An arginine stands at the end of a helix in the protein component of bacterial ribonuclease P, just before the chain passes through a glycine into a strand. The surface around it, which mixes charged side chains with leucines and aromatic rings, is the target site for a nanobody. Every structure and binding effect described here is inferred by computation, and none is measured.

Target sequence: MGKVTGRDRHASLLKRGLRIKKGPFEIIYLYEKTEIPCLAFAIPKKFGTAVQRNRIRRQCREAFRQVVRYDPKSIREGNYLIKIHSKPSEEFNLEIVLKEALNELFE

Starting nanobody: EVQLVESGGGLVQPGRSLTLSCAASGSTSYFPTAGWYRQAPGKQRELVAAIQARRTEYADSVKGRFTISRDNAKNSIYLQMNSLRPEDTALYYCARSLGSPDDADYWGQGTQVTVSS

In silico complex, binder last:
Amino acid sequence: MGKVTGRDRHASLLKRGLRIKKGPFEIIYLYEKTEIPCLAFAIPKKFGTAVQRNRIRRQCREAFRQVVRYDPKSIREGNYLIKIHSKPSEEFNLEIVLKEALNELFE
Amino acid sequence: EVQLVESGGGLVQPGRSLTLSCAASGSTSYFPTAGWYRQAPGKQRELVAAIQARRTEYADSVKGRFTISRDNAKNSIYLQMNSLRPEDTALYYCARSLGSPDDADYWGQGTQVTVSS
Repeated sequence: MGKVTGRDRHASLLKRGLRIKKGPFEIIYLYEKTEIPCLAFAIPKKFGTAVQRNRIRRQCREAFRQVVRYDPKSIREGNYLIKIHSKPSEEFNLEIVLKEALNELFE
Repeated sequence: EVQLVESGGGLVQPGRSLTLSCAASGSTSYFPTAGWYRQAPGKQRELVAAIQARRTEYADSVKGRFTISRDNAKNSIYLQMNSLRPEDTALYYCARSLGSPDDADYWGQGTQVTVSS
């Protein structure tokens, strides 16, 4: 699992990416031959302190690792932007949401 | 280096059916977004049908008559065109997008569909 690098890639994701909205999250995908899935985040400062935002990033990365480990065929190479539109509740299961979004993207 | 090849066009009478096919080849063959576009002489190219992830979209003028489908094993998309009308006459293009359908990244050369008595 890699990082989305470069301002041009981030801008291309925002401009051209295919968007799947799932509750407070939007998953934006743009194909590129990266050999592994690469992640970026858009978490506005208004949704929390730097510590809180880093917790969300960690949870997202862990959810992606779980999908890669247990359902690797459901995730493809390319660039993913995880955008947050509202605070998720503590009962919100990001791994389930990610699996639903990946299924919608690739099935 | 993706190549898209359309086939299945031709001359048909109004009310008849036609199936277009588009095969993709190259180092990356799967795209979450693919579609069919058409361009009649003197007009702008317009979207006919698209698959975006698991969702399909159609131009209002073809809803209920045309059906887009995908076969991932053959790396192909299809357009089933029923109840064809003369106004469906156009050059039909297959397109694939790396992301959103608004900005197609790869285009085929087109296949002509002519609906005429």

Numbering runs sequentially along each chain and follows no antibody scheme. Each round tests one replacement in the binder against the baseline, the best design so far.

## Round 1: T28S

T28S, in CDR1, is predicted to be neutral, so the starting design remains the baseline. That design cannot be placed reliably on the target, and in the variant Ser28 makes no consistent contact.

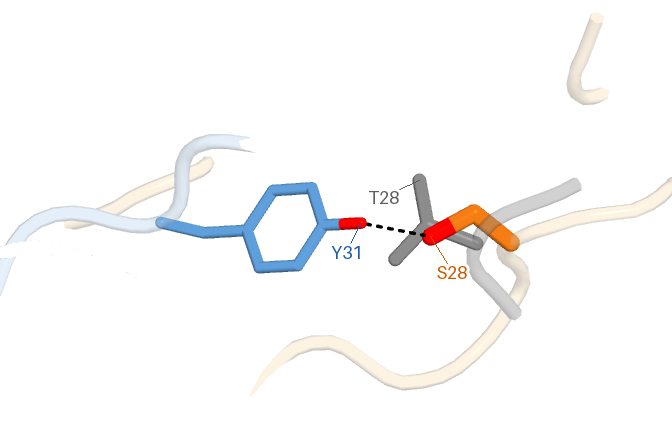
T28S near target Tyr31, with the old side chain in gray, the new one in orange and the target in blue. Here and below, any dashes link polar atoms that lie close in one sampled model; some don't hold up in repeat predictions, and the text doesn't count them.

## Round 2: L98H

L98H, in CDR3, is a predicted gain and is carried forward. Where the leucine design has no dependable pose, His98 rests against target Tyr31, and their backbones share a hydrogen bond. Leucine has the same backbone groups, so the advantage may lie in how the flat imidazole fits against the tyrosine.

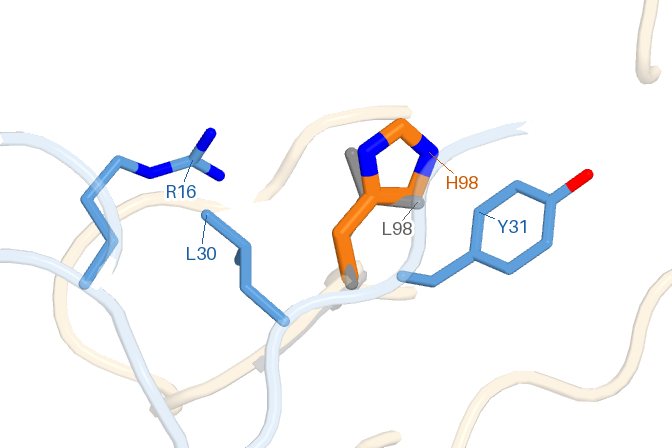
L98H with target Arg16, Leu30 and Tyr31.

## Round 3: T28V

T28V is predicted to weaken binding, and Thr28 stays. Valine swaps the hydroxyl for a methyl, and the variant's placement becomes uncertain. Since Thr28 has no lasting contact with the target, the contacts do not explain the loss.

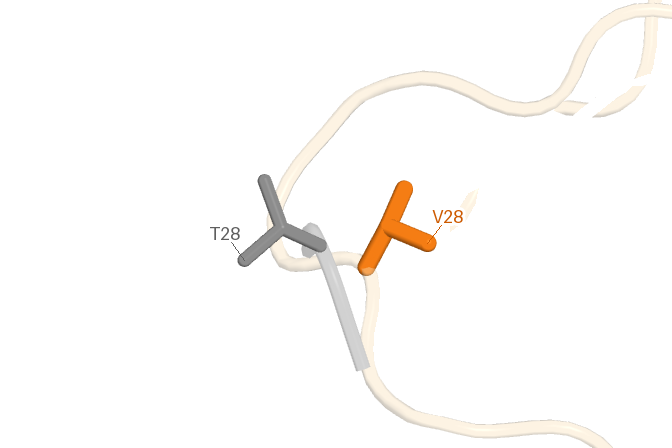
T28V laid onto the baseline pose, with no target residue near enough to draw.

## Round 4: D103Y

D103Y, in CDR3, is predicted to strengthen binding and joins the baseline. Asp103 hydrogen-bonds through its backbone to target Arg16, whereas Tyr103 lies against both Lys15 and Arg16. These basic residues have long hydrocarbon stems, which plausibly suit an aromatic ring. The gain comes even though binder Ser100 loses a hydrogen bond to the Arg16 backbone.

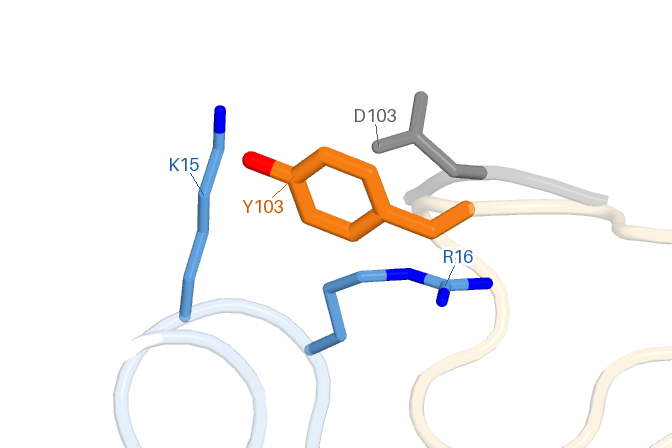
D103Y beside target Lys15 and Arg16.

## Round 5: G99Q

G99Q brings a large predicted loss and is dropped. Gly99, in CDR3, just grazes target Arg16, Gly17, Leu18, Tyr29 and Leu30, while the glutamine variant has no reliable pose. A glycine so closely surrounded probably has no room for a side chain.

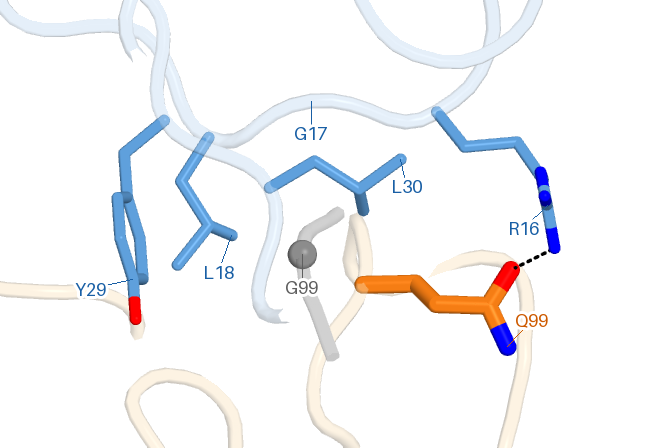
G99Q among target Arg16, Gly17, Leu18, Tyr29 and Leu30.

## Round 6: G99K

With G99K, the nanobody is predicted to bind far worse. Glycine's light contacts give way to an uncertain placement. Lysine would bring positive charge near target Arg16, but neutral glutamine also fares badly, so crowding is the simpler inference.

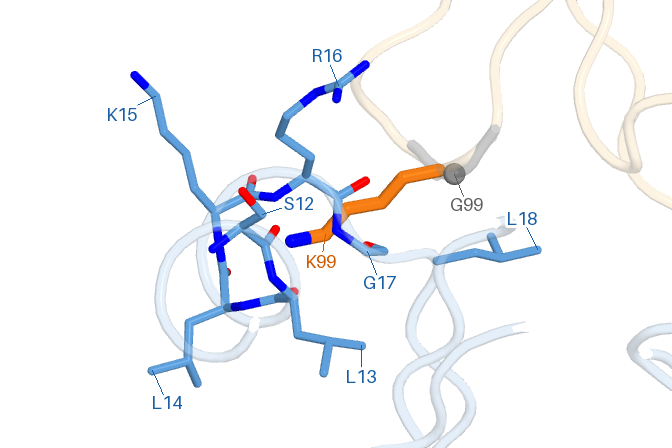
G99K laid onto the baseline pose, beside the target stretch from Ser12 to Leu18.

## Round 7: G99T

G99T is predicted to be strongly deleterious. Threonine is shorter than glutamine or lysine, yet the variant still cannot be positioned with confidence. Even a compact side chain may be too much here, or the loop may need backbone angles that glycine adopts most easily.

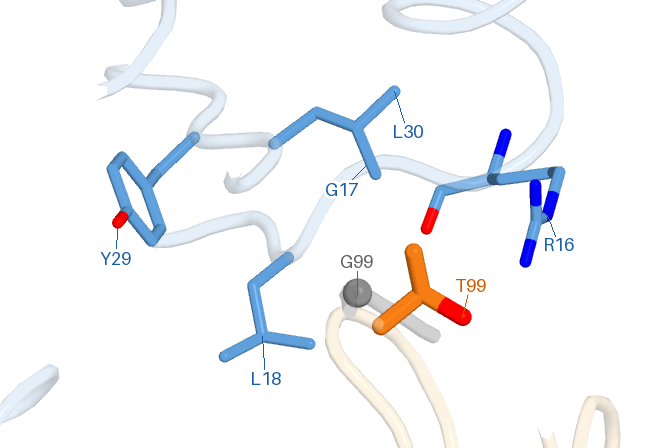
G99T with target Arg16, Gly17, Leu18, Tyr29 and Leu30.

## Round 8: T33D

T33D, in CDR1, is predicted to destabilize the complex greatly, and the baseline stands. Thr33 only brushes target Leu18, but with aspartate no convincing pose remains. One possible cost is partly removing water from a carboxylate next to a nonpolar side chain.

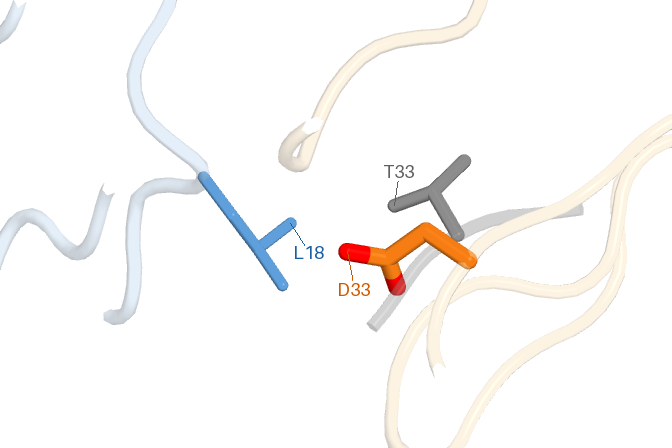
T33D laid onto the baseline pose near target Leu18.

## Round 9: S100D

S100D, in CDR3, gives a predicted loss and is set aside. Both serine and aspartate form a main-chain hydrogen bond with the backbone of target Arg16, and aspartate also leans against that residue. No salt bridge appears despite the opposite charges, and the contacts leave the loss unexplained.

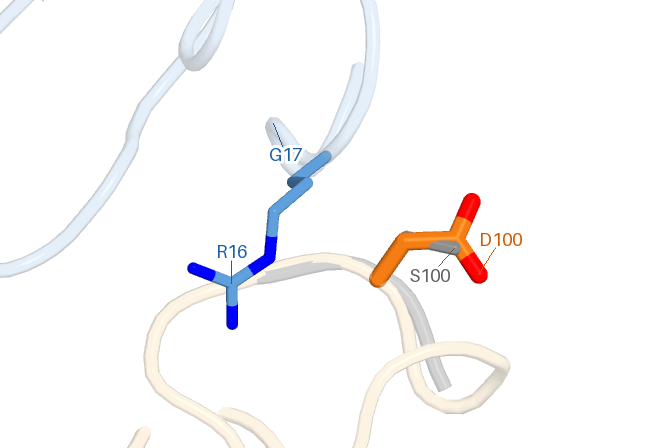
S100D beside target Arg16 and Gly17.

## Round 10: S100W

The S100W variant is predicted to bind worse, so Ser100 is retained. Tryptophan keeps the backbone bond to target Arg16 and reaches Leu18. Elsewhere, binder Gln52 gains a hydrogen bond to the backbone of target Leu105 and binder Ala53 meets target Glu107, while binder Arg54 loses its hydrogen bond to target Asn103. Both replacements at position 100 add contact without benefit, suggesting that a small, neutral residue suits this loop.

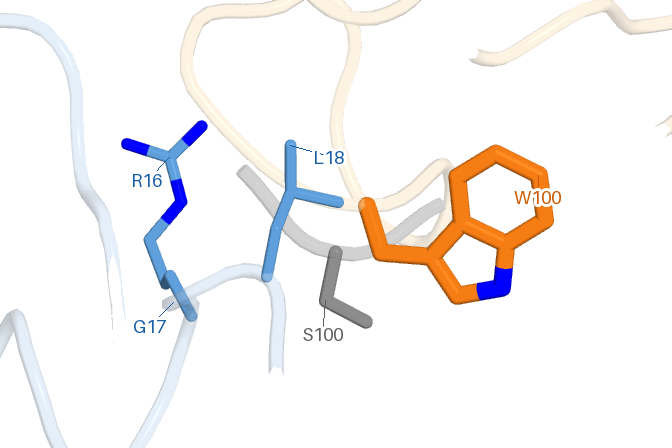
S100W with target Arg16, Gly17 and Leu18.

## Round 11: G99Y

G99Y is predicted to weaken binding sharply, and Gly99 stays. Glycine's close approach to the target is again replaced by an unreliable pose. Amide, basic, branched and aromatic side chains all give the same outcome, which points to a need for glycine itself.

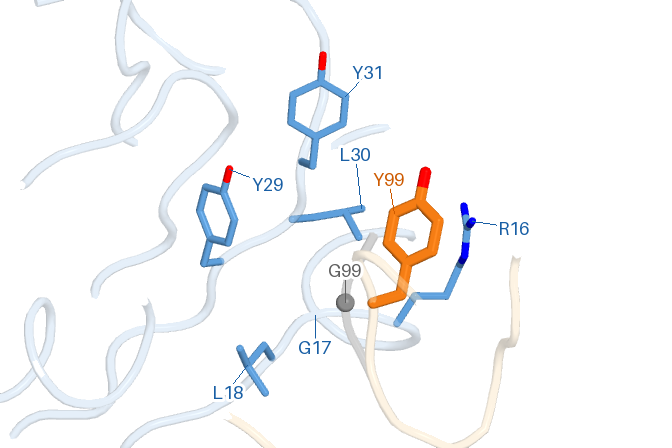
G99Y among target Arg16, Gly17, Leu18, Tyr29, Leu30 and Tyr31.

## Round 12: Y30P

Y30P, in CDR1, produces a large predicted gain and enters the baseline. Binder Tyr30 lies against target Arg76 and Phe106, whereas Pro30 sits against target Tyr31. In the binder's CDR2, Ala53 gains contact with target Glu107 and Arg55 with target Ile20, while Arg54 gives up its contact with Glu107 and a hydrogen bond to target Asn103.

Proline restricts the backbone and offers a compact nonpolar ring. It may hold CDR1 in a shape that seats the neighboring loop better as well.

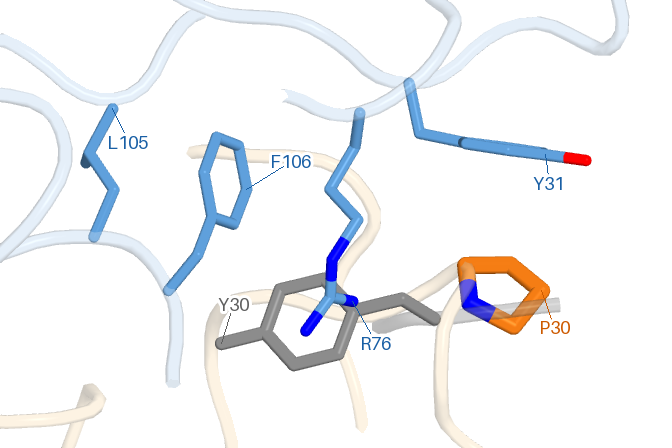
Y30P with target Tyr31, Arg76, Leu105 and Phe106.

## Round 13: P32I

P32I, in CDR1, is predicted to be deleterious and is not kept. Pro32 nestles against target Leu18, Tyr29 and Phe106, and isoleucine retains only the two aromatic partners. Binder Arg54 picks up target Glu107 but loses its backbone bond with target Glu104, against which binder Arg55 also stops packing. Proline's shape seems to matter beyond its nonpolar character.

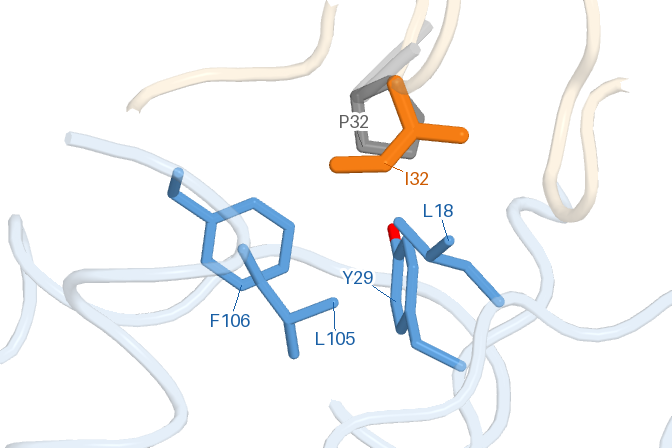
P32I near target Leu18, Tyr29, Leu105 and Phe106.

## Round 14: D105Q

D105Q, in CDR3, leaves predicted binding about the same, and the baseline keeps Asp105. The aspartate forms a salt bridge with target Arg16, while glutamine finds no stable partner. The bridge apparently adds little, perhaps because pairing the charges only just repays the cost of drawing them out of water.

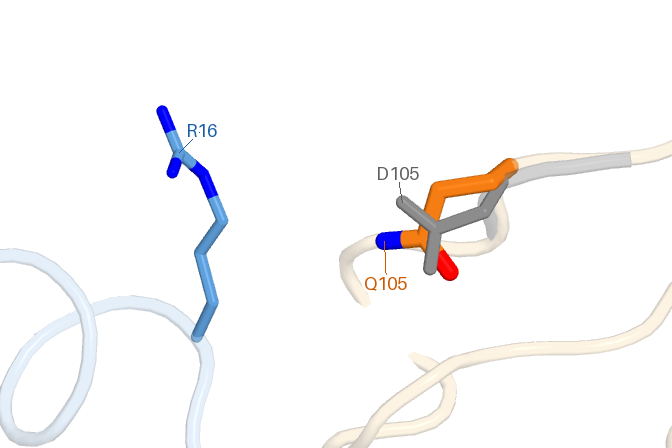
D105Q beside target Arg16.

## Round 15: Y103D

Y103D is predicted to destabilize the complex severely, so Tyr103 remains. Aspartate engages target Arg16 through a backbone hydrogen bond, packing and a salt bridge, but lacks tyrosine's contact with target Lys15. Binder Arg55 also loses its packing against target Ile20 and Glu104, although binder Arg54 gains contact with target Glu107. As in round 4, covering both basic residues with a ring appears to be worth more than complementing their charge.

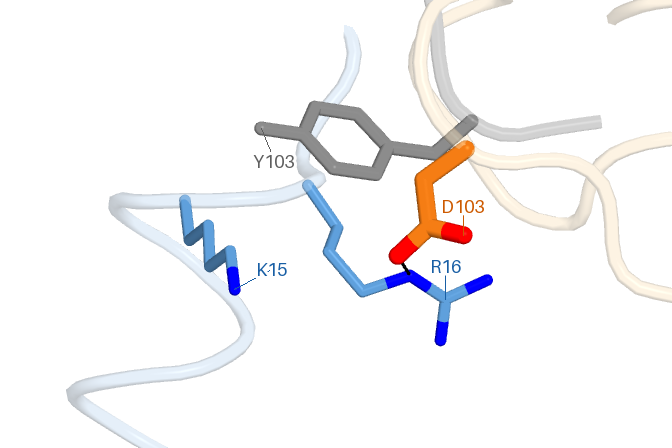
Y103D with target Lys15 and Arg16.

## Round 16: P32F

A predicted loss follows P32F, and Pro32 is kept. Phenylalanine preserves contact with target Tyr29 and Phe106 and adds Tyr31 and Arg76, but loses Leu18. Binder Gln52 gains hydrogen bonds to the target backbone at Glu104 and Leu105. Binder Arg54 meets target Glu107 but loses its packing with Asn103 and backbone bond with Glu104, and binder Arg55 loses its bond to the backbone of target Arg19.

Both replacements of Pro32 thus give up Leu18 and disturb CDR2, and either change could underlie the losses.

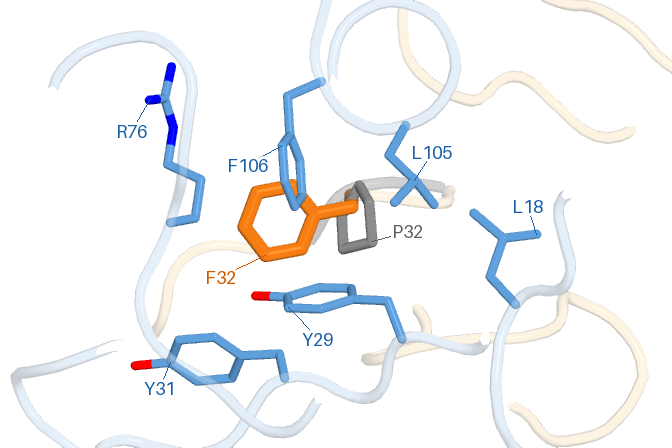
P32F among target Leu18, Tyr29, Tyr31, Arg76, Leu105 and Phe106.

## Round 17: T33A

The T33A variant is predicted to bind much worse and is discarded. Alanine loses threonine's glancing contact with target Leu18. Binder Ala53 shifts its packing from target Phe106 and Glu107 to Glu104, binder Arg54 stops packing against target Asn103, and binder Pro30 gains target Arg76. Together with T33D, this suggests that threonine helps position the loops, since its direct contact seems too faint to explain such large effects.

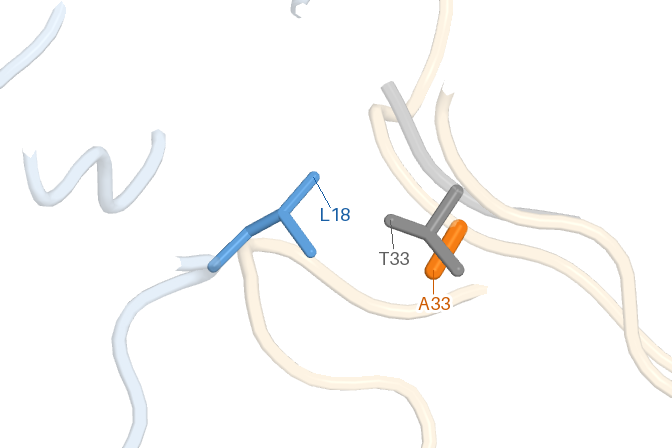
T33A near target Leu18.

## What the target wants

The best design overall carries Y30P, L98H and D103Y. It has a confidently modelled interface and is predicted to bind far better than the start.

Final nanobody: EVQLVESGGGLVQPGRSLTLSCAASGSTSPFPTAGWYRQAPGKQRELVAAIQARRTEYADSVKGRFTISRDNAKNSIYLQMNSLRPEDTALYYCARSHGSPDYADYWGQGTQVTVSS

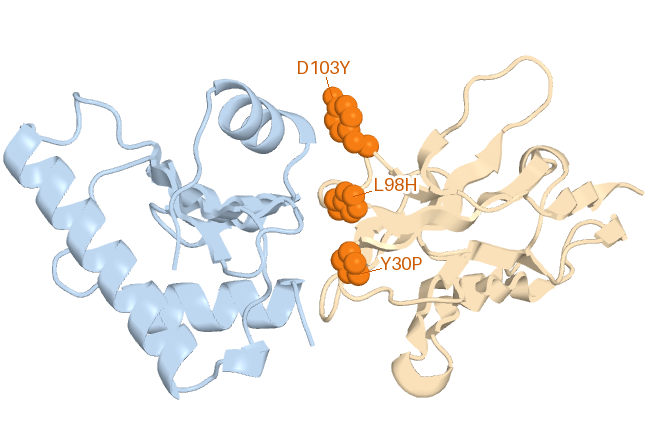
The final complex, with the target in pale blue, the binder in pale orange and the side chains from Y30P, L98H and D103Y as orange spheres.

The predictions favor rings at four binder positions. His98 and Pro30 meet target Tyr31, Pro32 fits against target Leu18, Tyr29 and Phe106, and Tyr103 covers target Lys15 and Arg16. They also favor glycine at 99, threonine at 33 and a small serine at 100, whose backbone bonds to that of target Arg16. In CDR2, binder Ala53 and Arg54 bond to the backbone of target Glu104, and Arg55 forms a salt bridge with it, though no round tests these positions.

The predictions argue against adding a side chain at binder position 99, enlarging Pro32, or exchanging Thr33 for alanine or aspartate. They also give little reward for placing acids near target Arg16: aspartate is a predicted loss at 100 and 103, and about equal to glutamine at 105. On this surface, fit and loop shape appear to count for more than added contacts or matched charges.